The surface covered by the binder, on an anti-sigma factor antagonist from a Leptospiraceae bacterium, took in the target's N-terminal segment, several strands with their adjoining loops, and the end of a helix. It offered hydrophobic side chains, exposed backbone and several arginines. Nothing was tested at the bench, and all structures and changes in binding were computed.

Target sequence: MNQNIIPYFLDNDHGILRSNSSNVELMALVEEQESGLKIRFHGSLGLENHRELRRVLEDVLARTSRNQILVDLSRVTSISSSGFGALVDFRHRLQGSQRSLRLCNLSADCRQVLHLLNLNTIFDIC

Starting design, a 70-residue minibinder: SLSSFSRAFVKAMAKNLFPDPEEREKFIEKFPFSFTEEEVEEIEDKSGGNLKEIMKRFKELFQKKYEESQ

The two are predicted to dock like this:
């Protein structure tokens, strides 16, 4: 059975996907699963795109009623403190509406940063 | 729901195809759209970590699926 995966692109023009080749600063794939909503990010999550990351996460919050959100980080090469900060805020917003967040497939390097920031007890990791 | 995400993606992709907003909305409502895991993985693998290339390949695949739906 084919799965339904939707790409979600943001560029510098306030999160509007453009057909003409503007600079793509963040890319995510959104997939409805039986267990909840899965979001797969690509590239890096850091100071250079943390505002775009927050916009994607806010828009996802507005569009889904699913109670379980899984963020798949298997295609993410690095996450800085500003990237993790965006994810912490997202977690807090989900908790306010009785929804949960899991972070999955963190690379060893990204997991080490998570530990250095003392966030390993905050997130549900898989 | 997934249809809300699909509508957003199709609306963004359809801007240049359907300048008339009324025709664009009719298209969005008639054309449910998504990609399979296999299609996504192929695009990811062929593009590497290049976000511009990923976007280009998704746009090309969207256009192909649209043409096939006509």
């Amino acid at each position: 059975m084919n799965q339904n995966i939707i790409p979600y692109f943001l560029d510098n023009d306030h999160g509007i996907l453009r057909s003409n080749s503007s600079n793509v600063e963040l890319m995510a794939l959104v997939e409805e699963q039986e267990s909840g909503l899965k979001i797969r990010f690509h590239g890096s999550l850091g100071l250079e795109n943390h505002r775009e990351l927050r916009r994607v996460l806010e828009d996802v919050l507005a569009r889904t009623s699913r109670n379980q959100i899984l963020v798949d980080l298997s295609r993410v090469t690095s996450i800085s403190s500003s990237g993790f900060g965006a994810l912490v805020d997202f977690r807090h917003r989900l908790q306010g509406s009785q929804r949960s967040l899991r972070l999955c497939n963190l690379s060893a390097d990204c997991r080490q940063v998570l530990h250095l920031l003392n966030l390993n007890t905050i997130f549900d990791i898989c | 729901s997934l249809s809300s995400f699909s509508r957003a993606f199709v609306k963004a992709m359809a801007k240049n195809l359907f300048p008339d907003p009324e025709e664009r909305e009719k298209f969005i409502e008639k054309f449910p759209f998504s990609f399979t895991e296999e299609e996504v993985e192929e695009i990811e693998d062929k593009s590497g970590g290049n976000l511009k290339e990923i976007m280009k390949r998704f746009k090309e695949l969207f256009q192909k699926k649209y043409e096939e739906s006509q």

Each variant carried one or more swaps in the binder and was compared with the incumbent, the best design up to that point.

The first variant, F5D, was predicted to bind more weakly. Binder Phe5, in helix 1, had nestled among target Ile6, Val30, Leu37, Val60, Arg63 and Thr64. With aspartate the complex could not be modelled reliably, plausibly because a small, charged side chain suited this largely greasy pocket poorly.

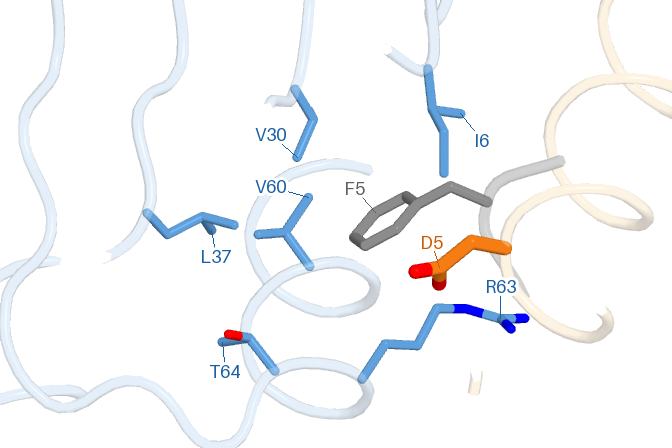
F5D beside target Ile6, Val30, Leu37, Val60 and Arg63, with the old side chain gray, the new one orange and target residues blue. Throughout, dashed lines are the polar contacts of just the one model drawn; some don't hold up in repeat predictions, and the text doesn't count them.

The calculation disfavored F58M. In helix 4, binder Phe58 had covered target Pro7, Phe9, Met27 and Leu29, whereas the variant's placement was uncertain. Methionine is also hydrophobic, but its flexible chain probably could not replace a broad, rigid ring.

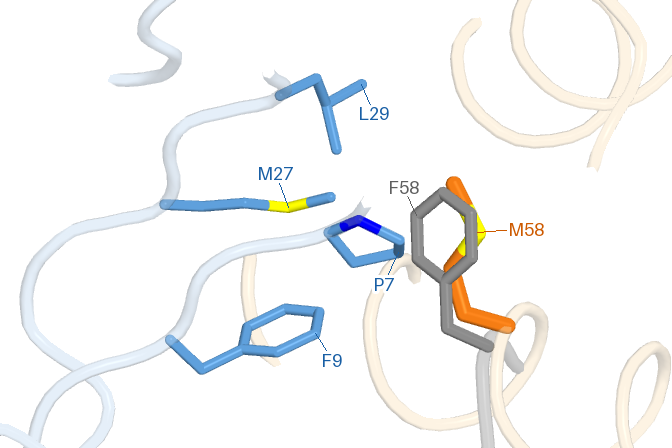
F58M with target Pro7, Phe9, Met27 and Leu29.

M55W left predicted binding about the same, and the incumbent stayed. Binder Met55, in helix 4, had touched target Phe9 and Val24. Tryptophan kept the former and traded the latter for Ser19, while binder Ala12 and Met13 lost contact with target Leu17. The extra bulk seemed only to redistribute the packing.

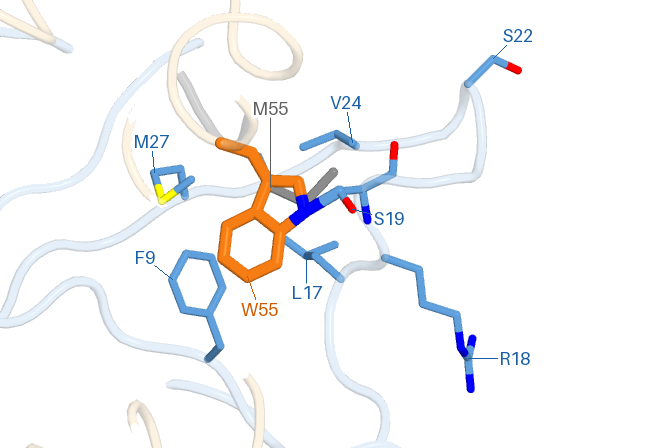
M55W with target Phe9, Leu17, Ser19 and Val24.

Weaker binding was predicted for F5I. The ring's contacts in the pocket around target Val30, Leu37 and Val60 gave way to no dependable arrangement. Since isoleucine is nonpolar too, the pocket apparently needed size and shape as well as hydrophobicity.

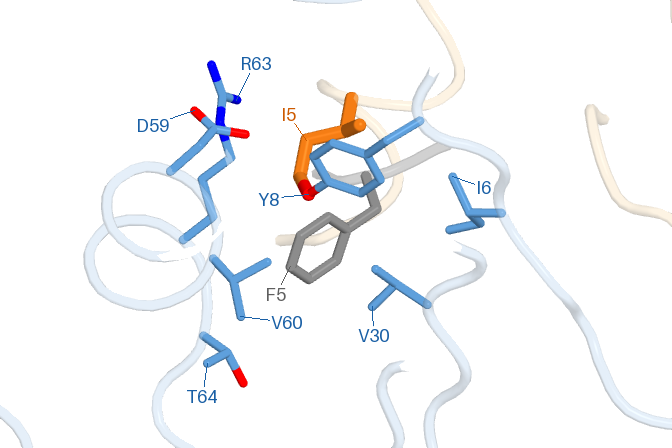
F5I with target Ile6, Tyr8, Val30, Val60 and Arg63.

F9Y/A12L was strongly disfavored by the calculation. In helix 1, binder Phe9 had rested against target Ile6 and Pro7, and binder Ala12 against target Leu17. Both swaps added bulk, and crowding might explain why no convincing complex emerged, but neither could be blamed individually.

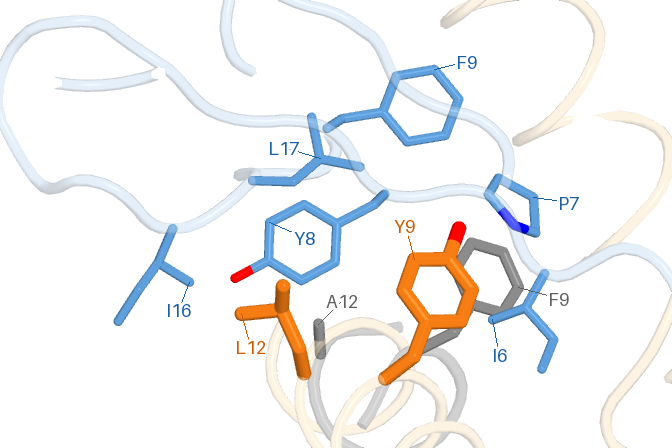
F9Y/A12L with target Ile6, Pro7, Phe9 and Leu17.

F35Y was predicted to bind more tightly and became the incumbent. The binder's loop residue Phe35 had lain against target Pro7 and formed a backbone-to-backbone hydrogen bond with target Ile5. Tyrosine kept both and added a backbone bond to target Asn4. That bond did not involve the new hydroxyl, so the swap may have helped by adjusting how the loop sat.

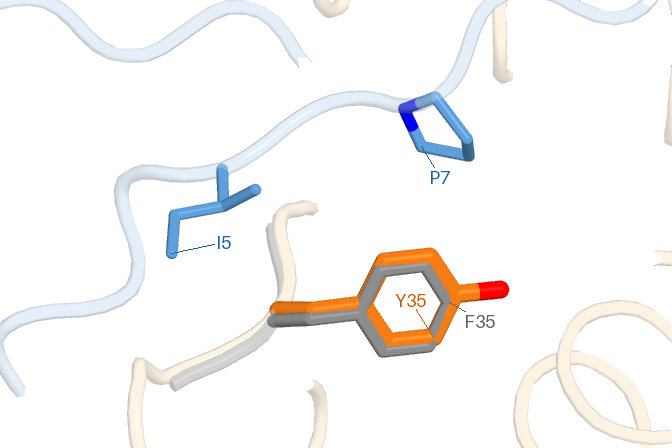
F35Y with target Ile5 and Pro7.

With F5G, predicted binding fell sharply. In the new incumbent, binder Phe5 reached target Tyr8 as well as its earlier neighbors. Glycine gave no trustworthy binding mode, probably because it emptied the pocket and may also have loosened helix 1.

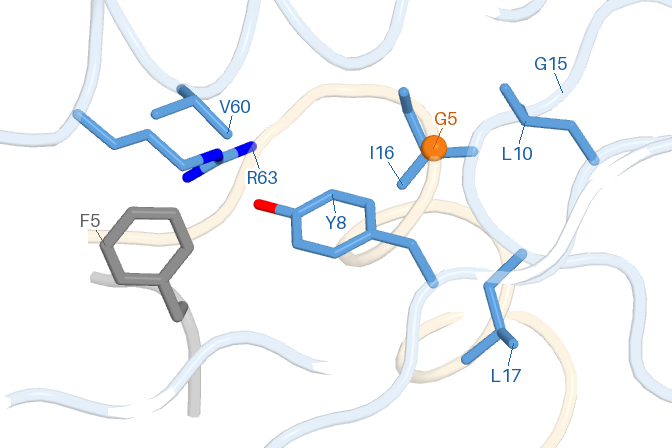
F5G, laid onto the incumbent's pose, with target Tyr8, Leu17, Val60 and Arg63.

Y35F/K52E was expected to bind more weakly. Restoring phenylalanine removed the backbone bond to target Asn4. In helix 4, binder Lys52 had leaned on target Ser22, whereas glutamate only grazed Ser22, Asn23 and Val24. Elsewhere, binder Val40 gained contact with target Leu29, and binder Ser34 lost target Ile6. Undoing the earlier gain could account for the decline, leaving the effect of K52E unclear.

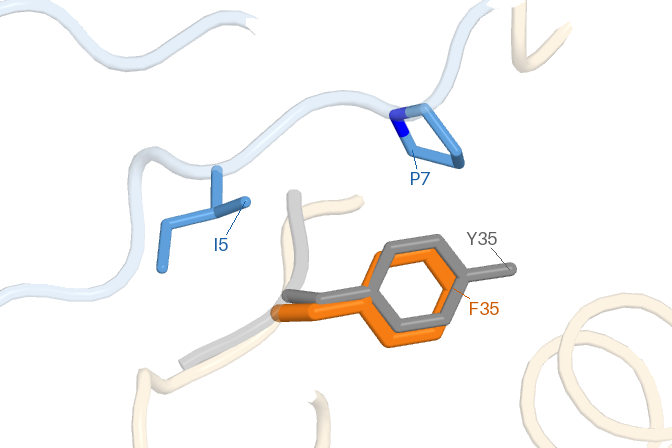
Y35F with target Ile5 and Pro7.

The calculation was essentially indifferent to F33Y, which was not kept. Either ring at this binder loop position merely brushed target Ile6, so the hydroxyl presumably had little to engage.

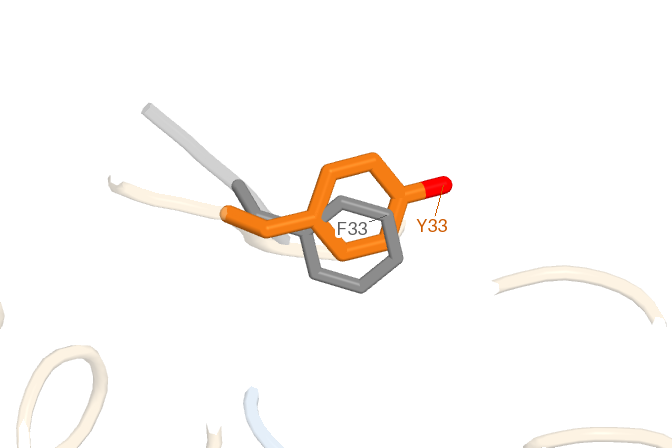
F33Y, with no target residue near enough to be drawn.

M55F likewise made little predicted difference and was set aside. Phenylalanine retained methionine's contacts with target Phe9 and Val24 and added Ser19 and Ser21. As with tryptophan, the site accepted a ring, but touching polar loop residues apparently earned little.

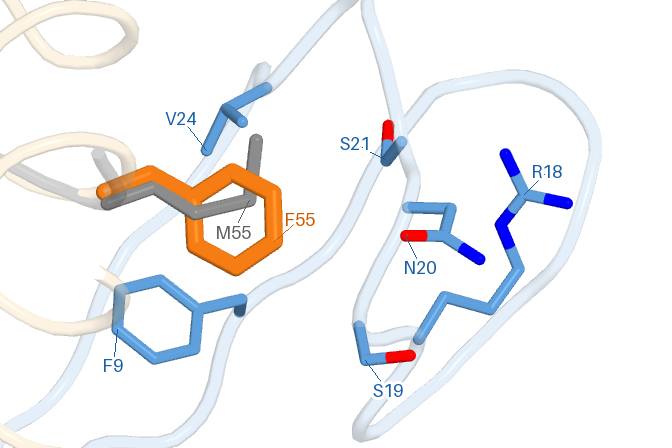
M55F with target Phe9, Ser19, Ser21 and Val24.

Much weaker binding was computed for F9L/K52E. Binder Phe9 had bridged target Ile6, Pro7 and Leu17, and binder Lys52 had met target Ser22. The variant could not be placed with confidence. Loss of the ring was a plausible cause, although this pair alone could not establish it.

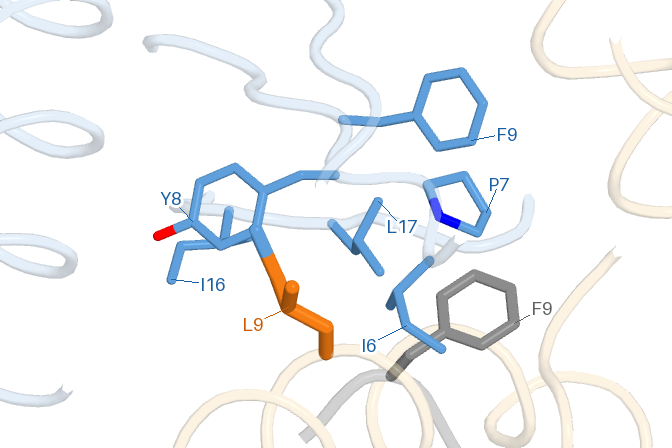
F9L with target Ile6, Pro7, Phe9 and Leu17.

S6A/Y35F was heavily disfavored by the calculation. Binder Ser6, in helix 1, had touched target Ile6, and binder Tyr35 had bonded to the backbone of target Asn4 and Ile5. No reliable complex remained. The starting design had tolerated Phe35, which cast suspicion on S6A, though serine's modest contact did not explain so large a drop.

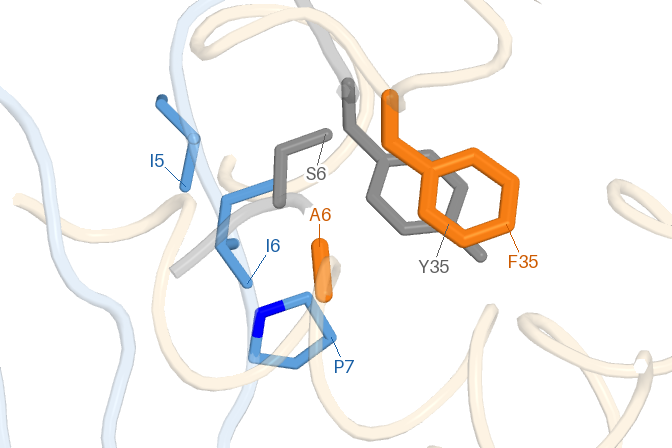
S6A/Y35F, laid onto the incumbent's pose, with target Ile5, Ile6 and Pro7.

S34D was predicted to bind more weakly. In the binder's loop, Ser34 had hydrogen-bonded to the backbone of target Gln3 and Asn4 and touched both residues and Ile6. Aspartate kept contact with Asn4 and Ile6 but lost the bonds. Its larger, charged side chain may have fitted poorly so near the target's backbone.

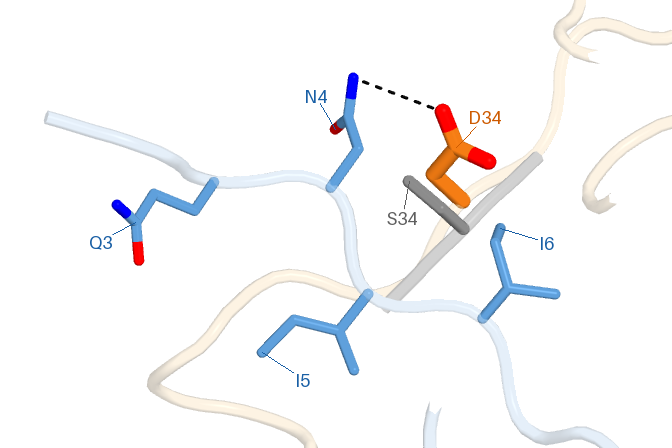
S34D with target Gln3, Asn4, Ile5 and Ile6.

For S4E/Y35V, the prediction was far weaker binding. Binder Ser4, in helix 1, had hydrogen-bonded to target Arg63, while binder Tyr35 lay against target Pro7. Glutamate might have paired with the arginine, but the model found no credible arrangement. Losing the serine bond, the ring or both could have been responsible.

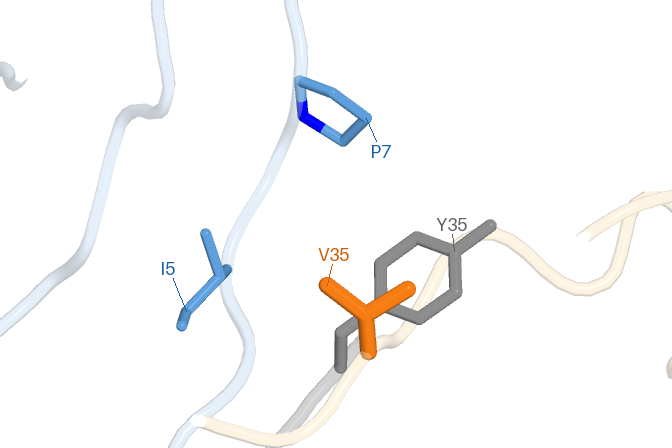
Y35V with target Ile5 and Pro7.

F9L on its own was also predicted to bind far more weakly. With leucine replacing the ring that had spanned target Ile6, Pro7 and Leu17, the binder's position became uncertain, perhaps because the shorter side chain could not cover that patch. This swap was therefore enough to explain the result for F9L/K52E.

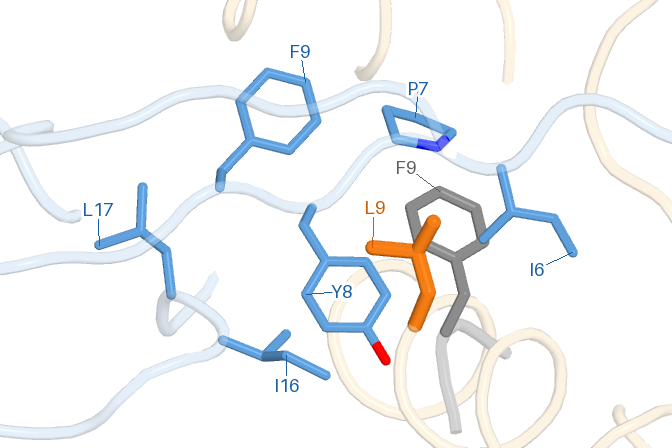
F9L with target Ile6, Pro7, Phe9 and Leu17.

The calculation went strongly against S4Y/K59S, which yielded no dependable complex. Binder Ser4 had bonded to target Arg63, and binder Lys59, in helix 4, had lain against target Ser19 and bonded to its backbone. Tyrosine may have been too bulky or serine too short, but their effects could not be separated.

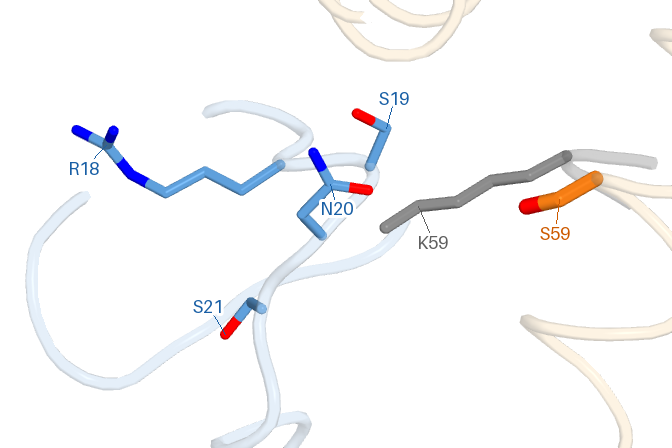
K59S with target Arg18, Ser19, Asn20 and Ser21.

S34G was favored by the calculation and became the incumbent. Glycine gave up serine's hydrogen bonds to target Gln3 and Asn4 and only skimmed Gln3, Ile5 and Ile6, so the contacts did not explain the gain. Its small size and backbone freedom may have eased the loop's fit. The result also suggested that aspartate had suffered from bulk or charge more than from lost bonds.

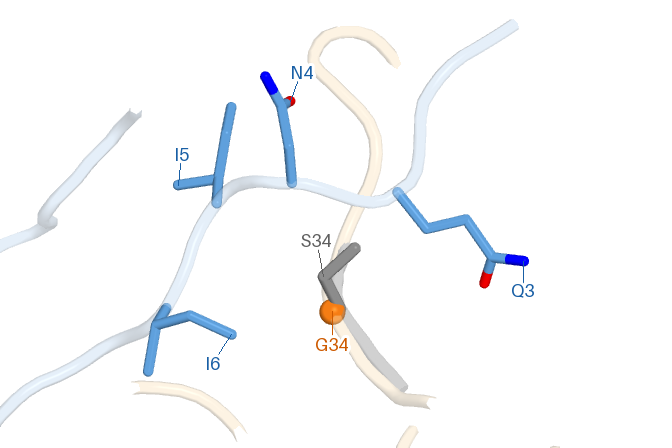
S34G with target Gln3, Asn4, Ile5 and Ile6.

Tighter binding was predicted for E44M/K52E, which took over as the incumbent. In helix 3, binder Glu44 had formed salt bridges with target Arg40 and Arg75 and a hydrogen bond with His42. Methionine instead lay against target Met27, His42 and Arg75. Binder Lys52 had by now only grazed target Ser22 and Asn23, but glutamate settled against both and Val24, hydrogen-bonding to the backbone of Asn23 and Val24.

Meanwhile, binder Ser1 lost its backbone bond to target Arg63, and binder Leu2 lost contact with target Asn4 and Ile6. The new packing and loop bonds presumably outweighed these losses and the salt bridges, which are often worth little when exposed to water. Neither swap was tried alone, so the credit belonged to the pair.

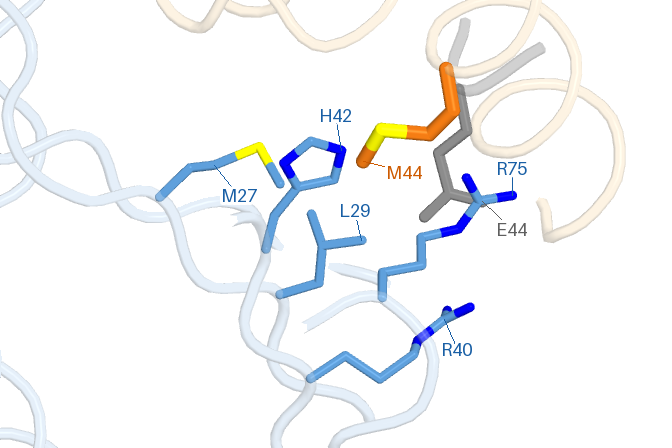
E44M with target Met27, Leu29, Arg40, His42 and Arg75.

This variant, carrying S34G/F35Y/E44M/K52E, was the best overall. Its interface was modelled with confidence, and it was predicted to bind far more tightly than the starting design.

Final design: SLSSFSRAFVKAMAKNLFPDPEEREKFIEKFPFGYTEEEVEEIMDKSGGNLEEIMKRFKELFQKKYEESQ

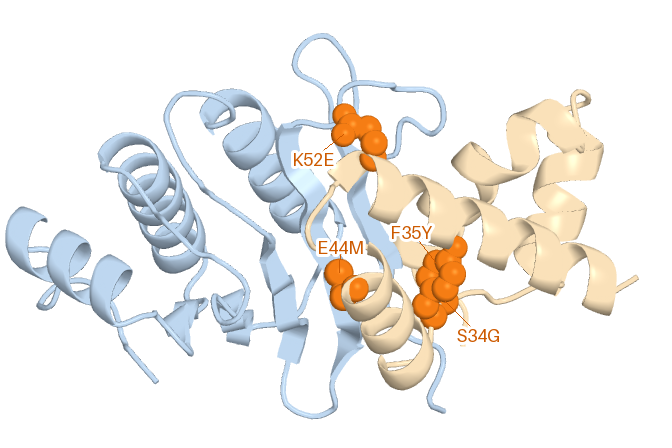
The final complex, with the target pale blue, the binder pale orange and side chains that differ from the start as orange spheres.

On this target, the predictions favored aromatic rings over the hydrophobic patches: binder Phe5 in the pocket around target Val30, Leu37 and Val60, binder Phe9 against target Ile6 and Pro7, and binder Phe58 over target Pro7 and Phe9. Every replacement tried at these positions was disfavored, even nonpolar ones. Along the target's N-terminal segment, the preference was for glycine at binder position 34, rather than aspartate, and for tyrosine at 35, whose backbone paired with target Asn4 and Ile5.

The calculation also favored binder Met44 against target Met27 and His42, combined with binder Glu52 bonding to the backbone of target Asn23 and Val24. Binder Ser4, Ser6, Ala12 and Lys59 seemed safest left alone, although each was changed only within a pair. Larger side chains at binder positions 33 and 55 brought no predicted benefit, and the clearest thing to avoid was giving up a ring that already fitted the target.